Designing a minibinder against an Elizabethkingia peptide O-xylosyltransferase

This site on the peptide O-xylosyltransferase from Elizabethkingia poses a mixed chemical problem. An exposed helix rich in leucine and phenylalanine lies beside a pocket of aromatic and polar residues, with lysines and arginines bordering both. A binder has to cover the greasy surface while leaving the polar groups with partners or access to water.

The target sequence is: MKKHVYLIIAHNEFEVLNLLLQALDDPCNDIYIHFDKKVKHIPLLKCTKSELFILENHIDVRWGHISQIEAEYALFEEAYKNKERYSRYHLISGVHFPLKKQNEIHAFFETCENKELLCFLGVDDYEINLKLERYHFCVKNYQHSNSFLRRLSQLSWTFLLKVQYFFKIQKKPMNVDIKANQWVSLTPKAIDLIVQEKQKVLSEFKWSFCADEFFVPYVLQKYSDTCEIVNDKRLLYNEFIGSRPRLLTNDDYDFLIHSDYFFARKFSKTDLVVIEKILKNIKPE

The starting minibinder, 93 residues long, is: SKLLDEFRPIVREFFLLLVKIIVNYLKNGNKDKLPFEEGDPPSMDYYLYVLDGKAFADDNSDDEMALINELADKLTDIFMKILKAAVKAALGQ

Computed backbone of the complex, before any changes:
């Protein structure tokens, strides 16, 4: 029986991550974790049933910047070394949590073994032109915790965009019309294609903004004859309040456990009770 | 030249915001906070918040803004003079 592999991007909330590992700990799962370079002390983590792999390659991930997909590629490539083991690759964050038992998740993906599950987001031509077909310089620090570096980055970034609009400078159009959630569930075939195209993807998205929402559909759309992309919102419950992902609390417990979602985000140490209740509900007997 | 005159407002905006950033950092240090957690994927709303200049909407007094605008105008004039001279030199004029 082939395993599922969980590819986890983590940078904080390690109490949540520890509970997540308990939920994923199963003989039919392997787990790979990428810790952000900014993490000073990697937590002590254990799995008793799953093999646990902690990547030695620590990328300094900056949101909107190409480093986001460099971290995803580090995970994809590390798991690809053991590709003969895996029937399904799940890319998640350290603040995800499963809402179903592992045998239920495995049974579901057996029914869709050739399908690439994404959660589509709305996008129009304006957003695609702006994010993918303009050059995004000085993006690395636009969310930096130091206010001077952040504001200087934001100023430089927006000025250089305005110069590009004024002088009508843009990149060649990309042939992608799907914006999708970063968090995906992919077949080995999709992973093989994504890994094969790494250098082209990194080159083409280097100066793009928010490549993490586009690069998977970008690759897979080229192979639409052999890859079936499916928009399945059941994959992930991930709501936002304005620009912030909503933090899930004990008030959400009844909704989450009675929903048809397989995973949910975002959890925090500010309410571990909801996570522990979900864990108790989904652990094998 | 005519194109450069149309470009001037973009240059002026750059220097206005640069001067504001410097002034407000000297006043307040590293006081302001992100509108969301560092490391979360940005939404289109945050992207527009920065592009619309709302990330730079600090509370400056009328006297402070008068000095900020004056310095921005002077820096813009100097930059545009240099830019026009550089363009003329590149065109062999």
């Amino acid at each position: 029986m082939k395993k599922h592999v969980y590819l986890i991007i983590a940078h904080n909330e390690f109490e949540v991550l520890n509970l997540l590992l308990q939920a994923l700990d199963d003989p039919c799962n392997d787990i790979y974790i990428h810790f952000d370079k900014k993490v000073k002390h990697i937590p002590l983590l254990k799995c008793t049933k799953s093999e646990l792999f902690i990547l030695e390659n620590h990328i300094d991930v900056r949101w909107g910047h190409i480093s986001q997909i460099e971290a995803e590629y580090a995970l994809f490539e590390e798991a690809y070394k053991n590709k003969e083991r895996y029937s399904r690759y799940h890319l998640i964050s350290g603040v995800h949590f499963p809402l179903k038992k592992q045998n239920e998740i495995h049974a579901f993906f057996e029914t869709c073994e050739n399908k690439e599950l994404l959660c589509f987001l709305g996008v129009d031509d304006y957003e695609i032109n702006l994010k993918l077909e303009r050059y995004h310089f000085c993006v690395k620090n636009y969310q930096h915790s130091n206010s001077f570096l952040r504001r200087l980055s934001q100023l430089s970034w927006t000025f250089l965009l305005k110069v590009q609009y004024f002088f009508k400078i843009q990149k060649k159009p990309m042939n992608v019309d799907i914006k999708a959630n970063q968090w995906v569930s992919l077949t080995p075939k999709a992973i093989d294609l994504i890994v094969q195209e790494k250098q082209k993807v990194l080159s083409e998205f280097k100066w793009s903004f928010c490549a993490d929402e586009f690069f998977v559909p970008y690759v897979l759309q080229k192979y639409s004859d052999t890859c079936e992309i499916v928009n399945d919102k059941r994959l992930l419950y991930n709501e936002f309040i304005g620009s912030r992902p909503r933090l899930l609390t004990n008030d959400d417990y009844d909704f989450l456990i009675h929903s048809d979602y397989f995973f949910a985000r975002k959890f925090s140490k500010t309410d571990l009770v909801v996570i522990e209740k979900i864990l108790k509900n989904i652990k094998p007997e | 030249s005519k194109l450069l005159d149309e470009f001037r407002p973009i240059v002026r905006e750059f220097f206005l915001l640069l001067v504001k950033i410097i002034v407000n950092y000297l006043k307040n240090g590293n006081k302001d906070k992100l509108p969301f957690e560092e490391g979360d994927p940005p939404s289109m709303d945050y992207y527009l918040y920065v592009l619309d200049g709302k990330a730079f909407a600090d509370d400056n007094s009328d006297d402070e803004m008068a000095l900020i605008n004056e310095l921005a105008d002077k820096l813009t004039d100097i930059f545009m003079k240099i830019l026009k001279a550089a363009v003329k030199a590149a065109l062999g004029q």

All structures and outcomes here are computational predictions, and none is a laboratory measurement.

Initially, the binder's first helix lays F7, I10, F14 and I21 along the target helix spanning F148 to F167. A long binder loop passes target S147 and K266, then leads into a second helix that sits against target Y142 and W157. Each candidate mutates the running best, beginning with this design.

The first candidate, F7→W with G29→Y and F36→Q, is predicted to be strongly deleterious. Beforehand, binder F7 nestles among target V163, F166 and F167, the G29 backbone hydrogen bonds to target S147, and F36 rests on target Q143 and R244. The mutant cannot be placed reliably, so crowding by the larger rings is only a possible explanation.

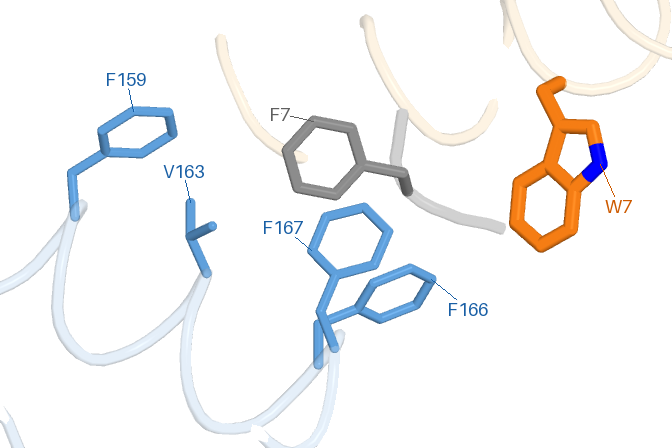
F7→W is overlaid on the earlier pose near target F159, V163, F166 and F167, with the old side chain gray, the new one orange and target residues blue. Throughout, dashed lines are the polar contacts of just the one model drawn; the text counts only contacts that most of the models share.

Combining L34→H, F36→G and L51→I is predicted to be neutral, and the starting design stays. Binder H34 keeps target R150 but leaves Q143, while glycine gives up the packing at position 36. Binder residue 51 shifts from target T158 to L130 and W157. The F36 ring may be dispensable, unless another mutation offsets its loss.

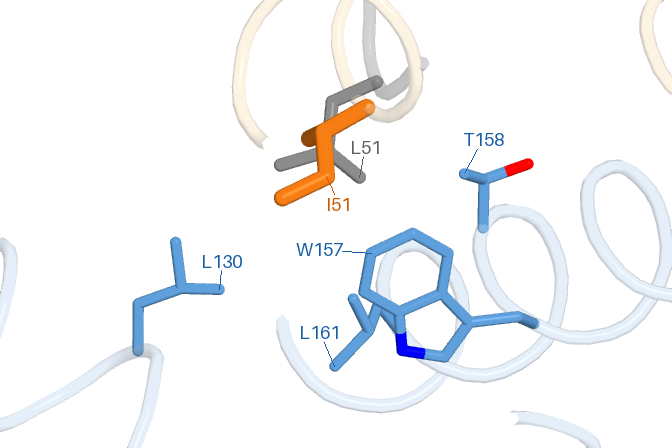
L51→I is shown with target L130, W157, T158 and L161.

With P42→G and Y47→I, the modelled interaction gets stronger. The proline had sat against target W63, Y142, F209 and C210, whereas the glycine makes a backbone hydrogen bond to target K131. Isoleucine covers the same target residues as the tyrosine, L130, W157 and F209. A freer backbone and a compact hydrophobic side chain may help the second helix settle, though their effects cannot be separated. Both mutations enter the running best.

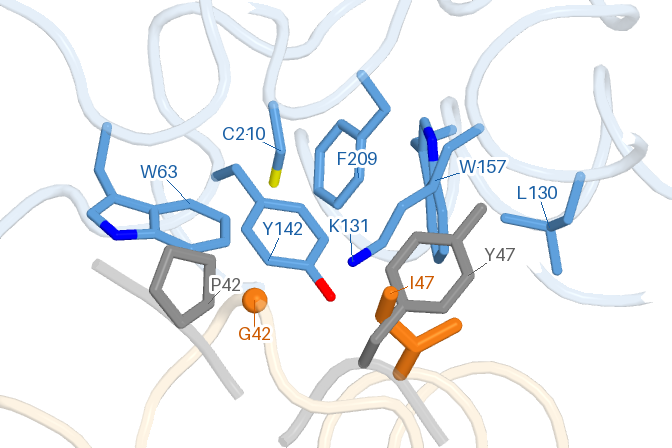
Y47→I and P42→G appear among target W63, L130, K131, Y142, W157 and F209.

F7→Y, I21→M and F56→L make the modelled interaction much weaker. Binder residue 7 loses target V163, residue 21 loses target F148, and residue 56 loses target R151. Binder L3 and E6 also come away from target F166. Despite some new packing midway along the first helix, poorer coverage at both ends plausibly explains the result.

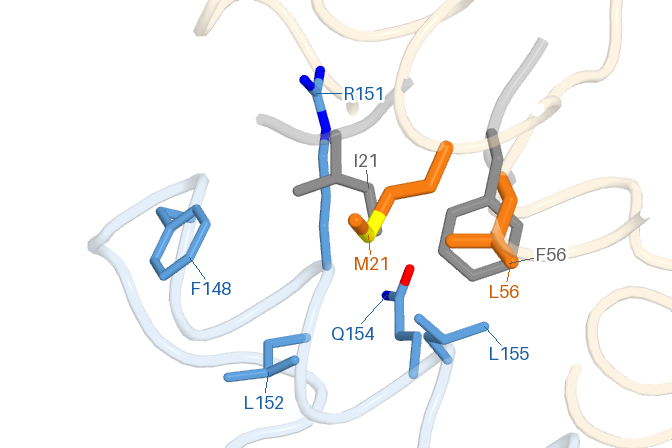
I21→M and F56→L are drawn beside target F148, R151, Q154 and L155.

The candidate carrying F7→M, V11→A and L18→E is predicted to be strongly deleterious. Binder M7 trades target F166 for F159, which binder A11 also touches. E18 forms a salt bridge with target R151 but still lies against target L155, as the leucine did. Holding a carboxylate against hydrocarbon may cost more than the ion pair returns, and the missing ring at position 7 could add to that.

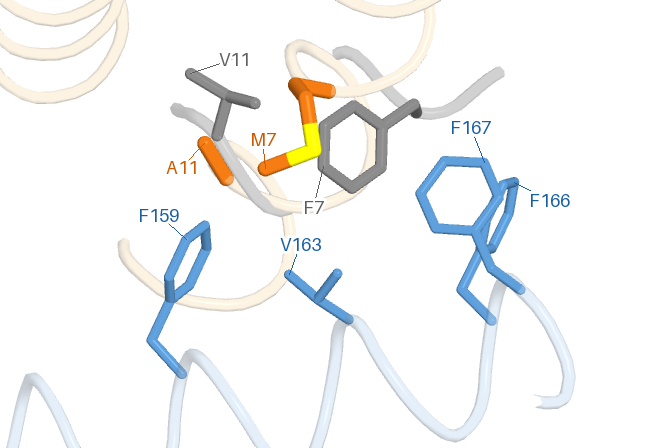
F7→M and V11→A are shown with target F159, V163, F166 and F167.

Together, D32→W, G39→D and P41→S are predicted to be beneficial. In the running best, binder residues 32 and 39 only graze the target. Now W32 lies against target R151, and D39 makes a salt bridge to target K266 and a backbone hydrogen bond to target Q143. S41 largely releases the proline's hold on target W63 and Q143, while binder D40 gains a salt bridge to target R265. An indole suits arginine's flat cation and acids suit this basic patch, so either could contribute. All three mutations are carried forward.

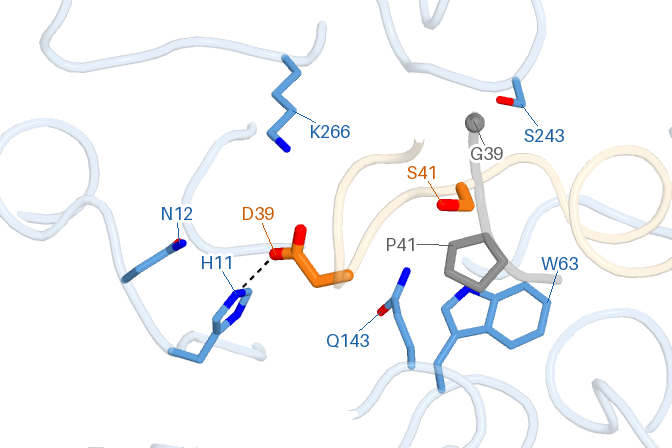
P41→S and G39→D appear near target W63, Q143, S243 and K266, with the old binder overlaid on the new pose.

The modelled interaction gets weaker with L34→P, E37→D and E38→I. Replacing glutamates that hardly reach the target, D37 pairs with target R244 and I38 meets target Q143. However, proline forfeits the leucine's packing against target Q143 and R150, and binder D40 loses target R265. The new loop contacts seem not to repay those lost.

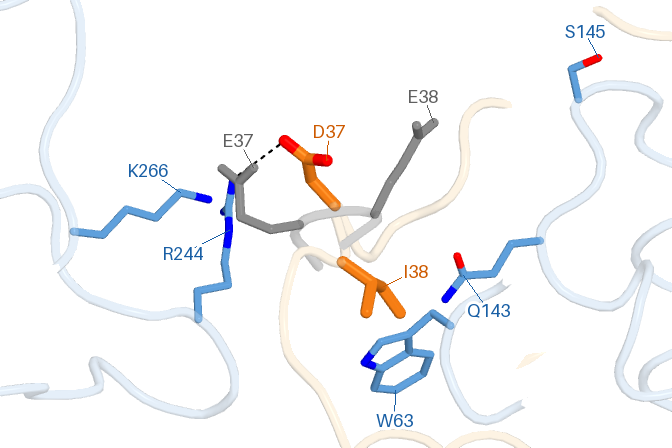
E38→I and E37→D are drawn with target Q143, S145, R244 and K266.

N30→D paired with D58→K is predicted to be deleterious. Binder N30 had hydrogen bonded to target N146, S147 and the F148 backbone; aspartate, lacking the amide's donor group, only brushes them. Lysine at 58 removes the salt bridge to target R151 and finds no lasting partner. Either loss could account for the outcome.

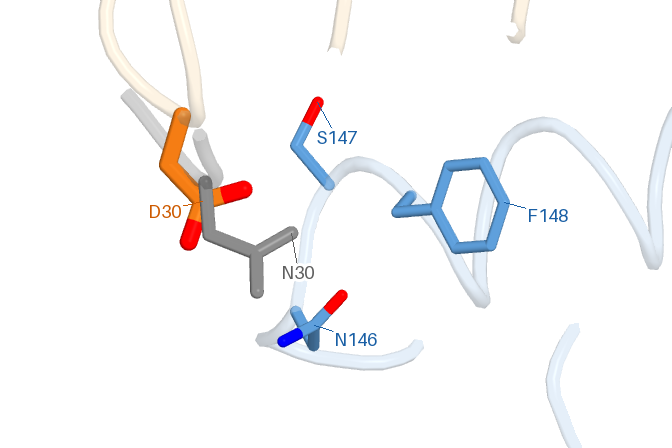
N30→D is shown beside target N146, S147 and F148.

Introducing F14→W, D40→W and Y46→V leaves the modelled interaction much weaker. Binder residue 14 keeps target L155 and F159. W40 finds hydrogen bonds to target W63 and S243, but the salt bridges to target R265 and K266 are gone. V46 still touches target W63 and Y142, without the tyrosine's hydrogen bonds to target Y142 and Q154. Those polar losses are the likeliest cause.

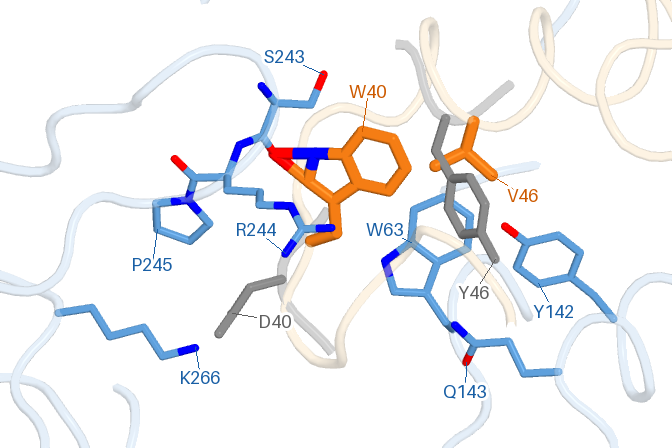
D40→W and Y46→V appear among target W63, Y142, Q143, S243, R244 and K266.

For L17→R with D58→N, the predicted effect is deleterious. Arginine preserves the leucine's contact with target L155 but brings a positive charge close to target K162. Asparagine, though similar in shape to aspartate, cannot keep the salt bridge to target R151. Both make the binder more positive, which probably suits this basic surface poorly.

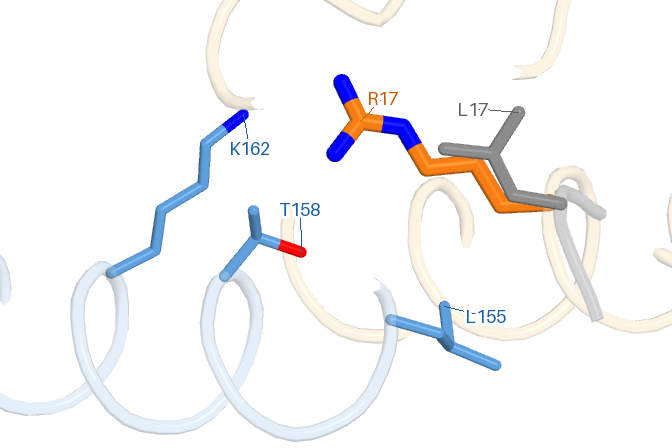
L17→R is drawn with target L155, T158 and K162.

L18→R, F36→Y and E37→W are predicted to be strongly deleterious as a set. Previously, binder L18 leans on target L155, F36 meets target S243, and E37 skims target Q143. No dependable arrangement emerges for the mutant, so there are no new contacts to interpret. Charge on the hydrophobic face at position 18 is one suspect, as it was with glutamate.

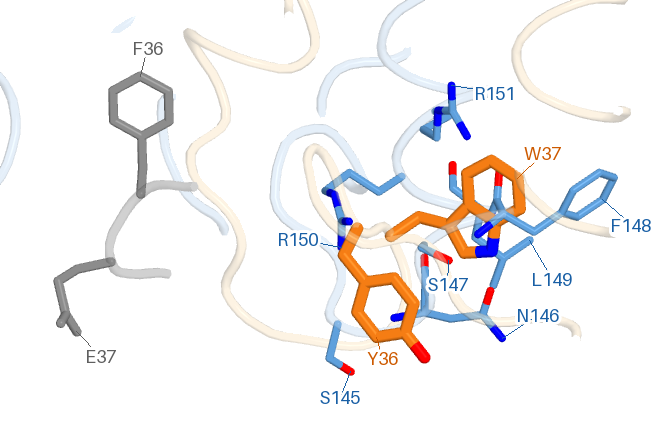
E37→W and F36→Y are overlaid on the earlier pose, with target S145 through R151 drawn.

When W32→D accompanies I47→L, the modelled interaction gets weaker. The restored aspartate has no stable contact to replace the tryptophan's packing against target R151. Leucine retains target L130, W157 and F209 but loses K131, and neighbouring binder Y46 loses its hydrogen bonding to target Y142. The indole, the branching of isoleucine, or both may matter.

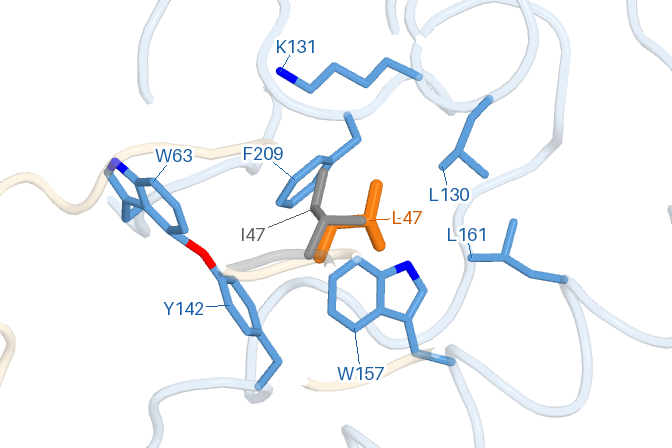
I47→L is shown among target L130, K131, Y142, W157 and F209.

A strongly deleterious effect is predicted for L18→I, N30→Q and A55→Q. Binder residue 18 still meets target L155, and Q55 adds a hydrogen bond to target Q154 while keeping its backbone bond to target R151. Q30, a methylene longer than asparagine, loses the hydrogen bonds to target N146, S147 and F148. Farther away, binder G42 loses its bond to target S243, and binder S43 lets go of target W63 and K131, so the damage may extend beyond position 30.

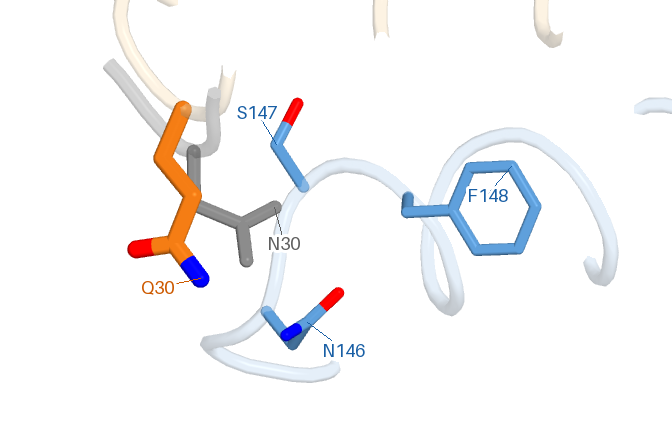
N30→Q appears next to target N146, S147 and F148.

With E13→Y and G42→Q, the modelled interaction becomes much weaker. Tyrosine touches target K162 but cannot reproduce the glutamate's salt bridge to it. Q42 keeps the backbone hydrogen bond to target S243 and adds packing against target F240 and S243. The lost ion pair or reduced backbone freedom may be responsible, though the contacts do not clearly explain so large a drop.

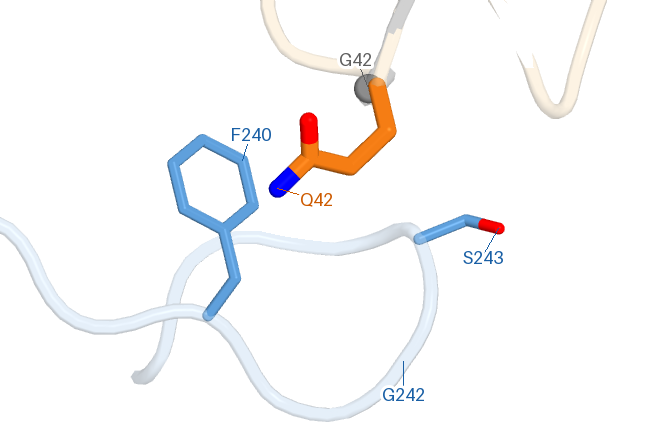
G42→Q is drawn beside target F240, G242 and S243.

The candidate with L17→Y, L34→Y and S43→M is predicted to be deleterious. Y17 keeps target L155, while Y34 keeps target R150 and loses Q143. Binder S43 had fitted against target W63 and C210, hydrogen bonding to target K131 and E213. Methionine lies against target F240 and S243 instead, suggesting that the original niche favors a small polar group.

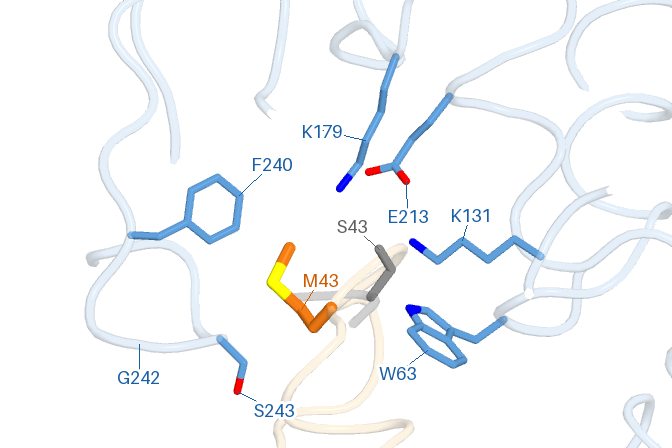
S43→M is shown with target W63, K131, E213, F240 and S243.

W32→D, S41→H and I47→Y make the modelled interaction much weaker. Here D32 replaces packing against target R151 with a salt bridge, H41 reaches beyond the loosely engaged serine to target Q68, and Y47 exchanges target K131 for H136. These local contacts look reasonable and do not explain the result alone. Elsewhere, binder N30 and G42 lose their bonds to the backbone of target F148 and S243 respectively, hinting that the loop sits differently.

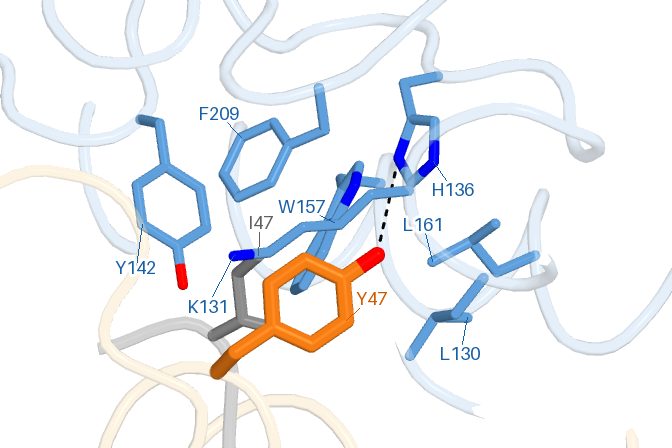
I47→Y appears among target L130, K131, H136, W157 and F209.

The best design overall carries D32→W, G39→D, P41→S, P42→G and Y47→I. Its modelled interaction is much stronger than that of the starting design, and its interface is predicted with confidence.

Its sequence is: SKLLDEFRPIVREFFLLLVKIIVNYLKNGNKWKLPFEEDDSGSMDYILYVLDGKAFADDNSDDEMALINELADKLTDIFMKILKAAVKAALGQ

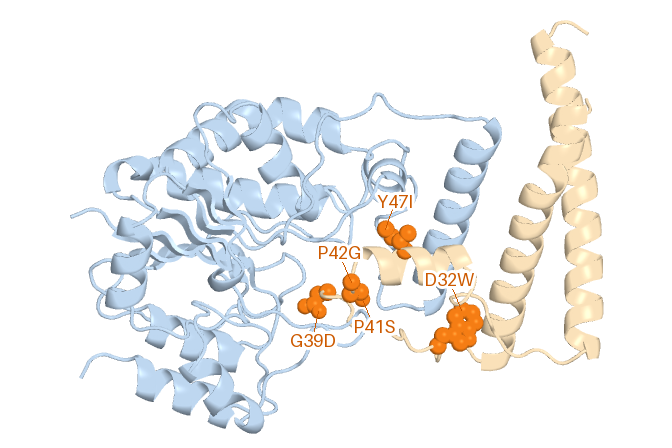
The whole final complex shows the target in pale blue and the binder in pale orange, with side chains that differ from the start as orange spheres.

Because every candidate combines mutations, preferences at single positions remain inferences. The predictions favor a hydrophobic first helix, with binder F7, I10, F14, L17, L18 and I21 covering the target from F148 to F167, helped by binder F56. They also favor acids facing the basic residues: binder E13 at target K162, D39 and D40 at the target's R265 and K266 patch, and D58 at target R151, an arginine that also accommodates the aromatic ring of binder W32.

In the binder's loop and second helix, the predictions favor asparagine at 30 for hydrogen bonding, leucine at 34 for packing, and small residues at 41 to 43. They favor tyrosine at 46 against target Y142 and Q154, and a compact, branched isoleucine at 47 against target L130, W157 and F209. They disfavor charge at binder positions 17 and 18, removal of the paired acids, and longer side chains at 42 and 43, even where the replacement makes new contacts of its own.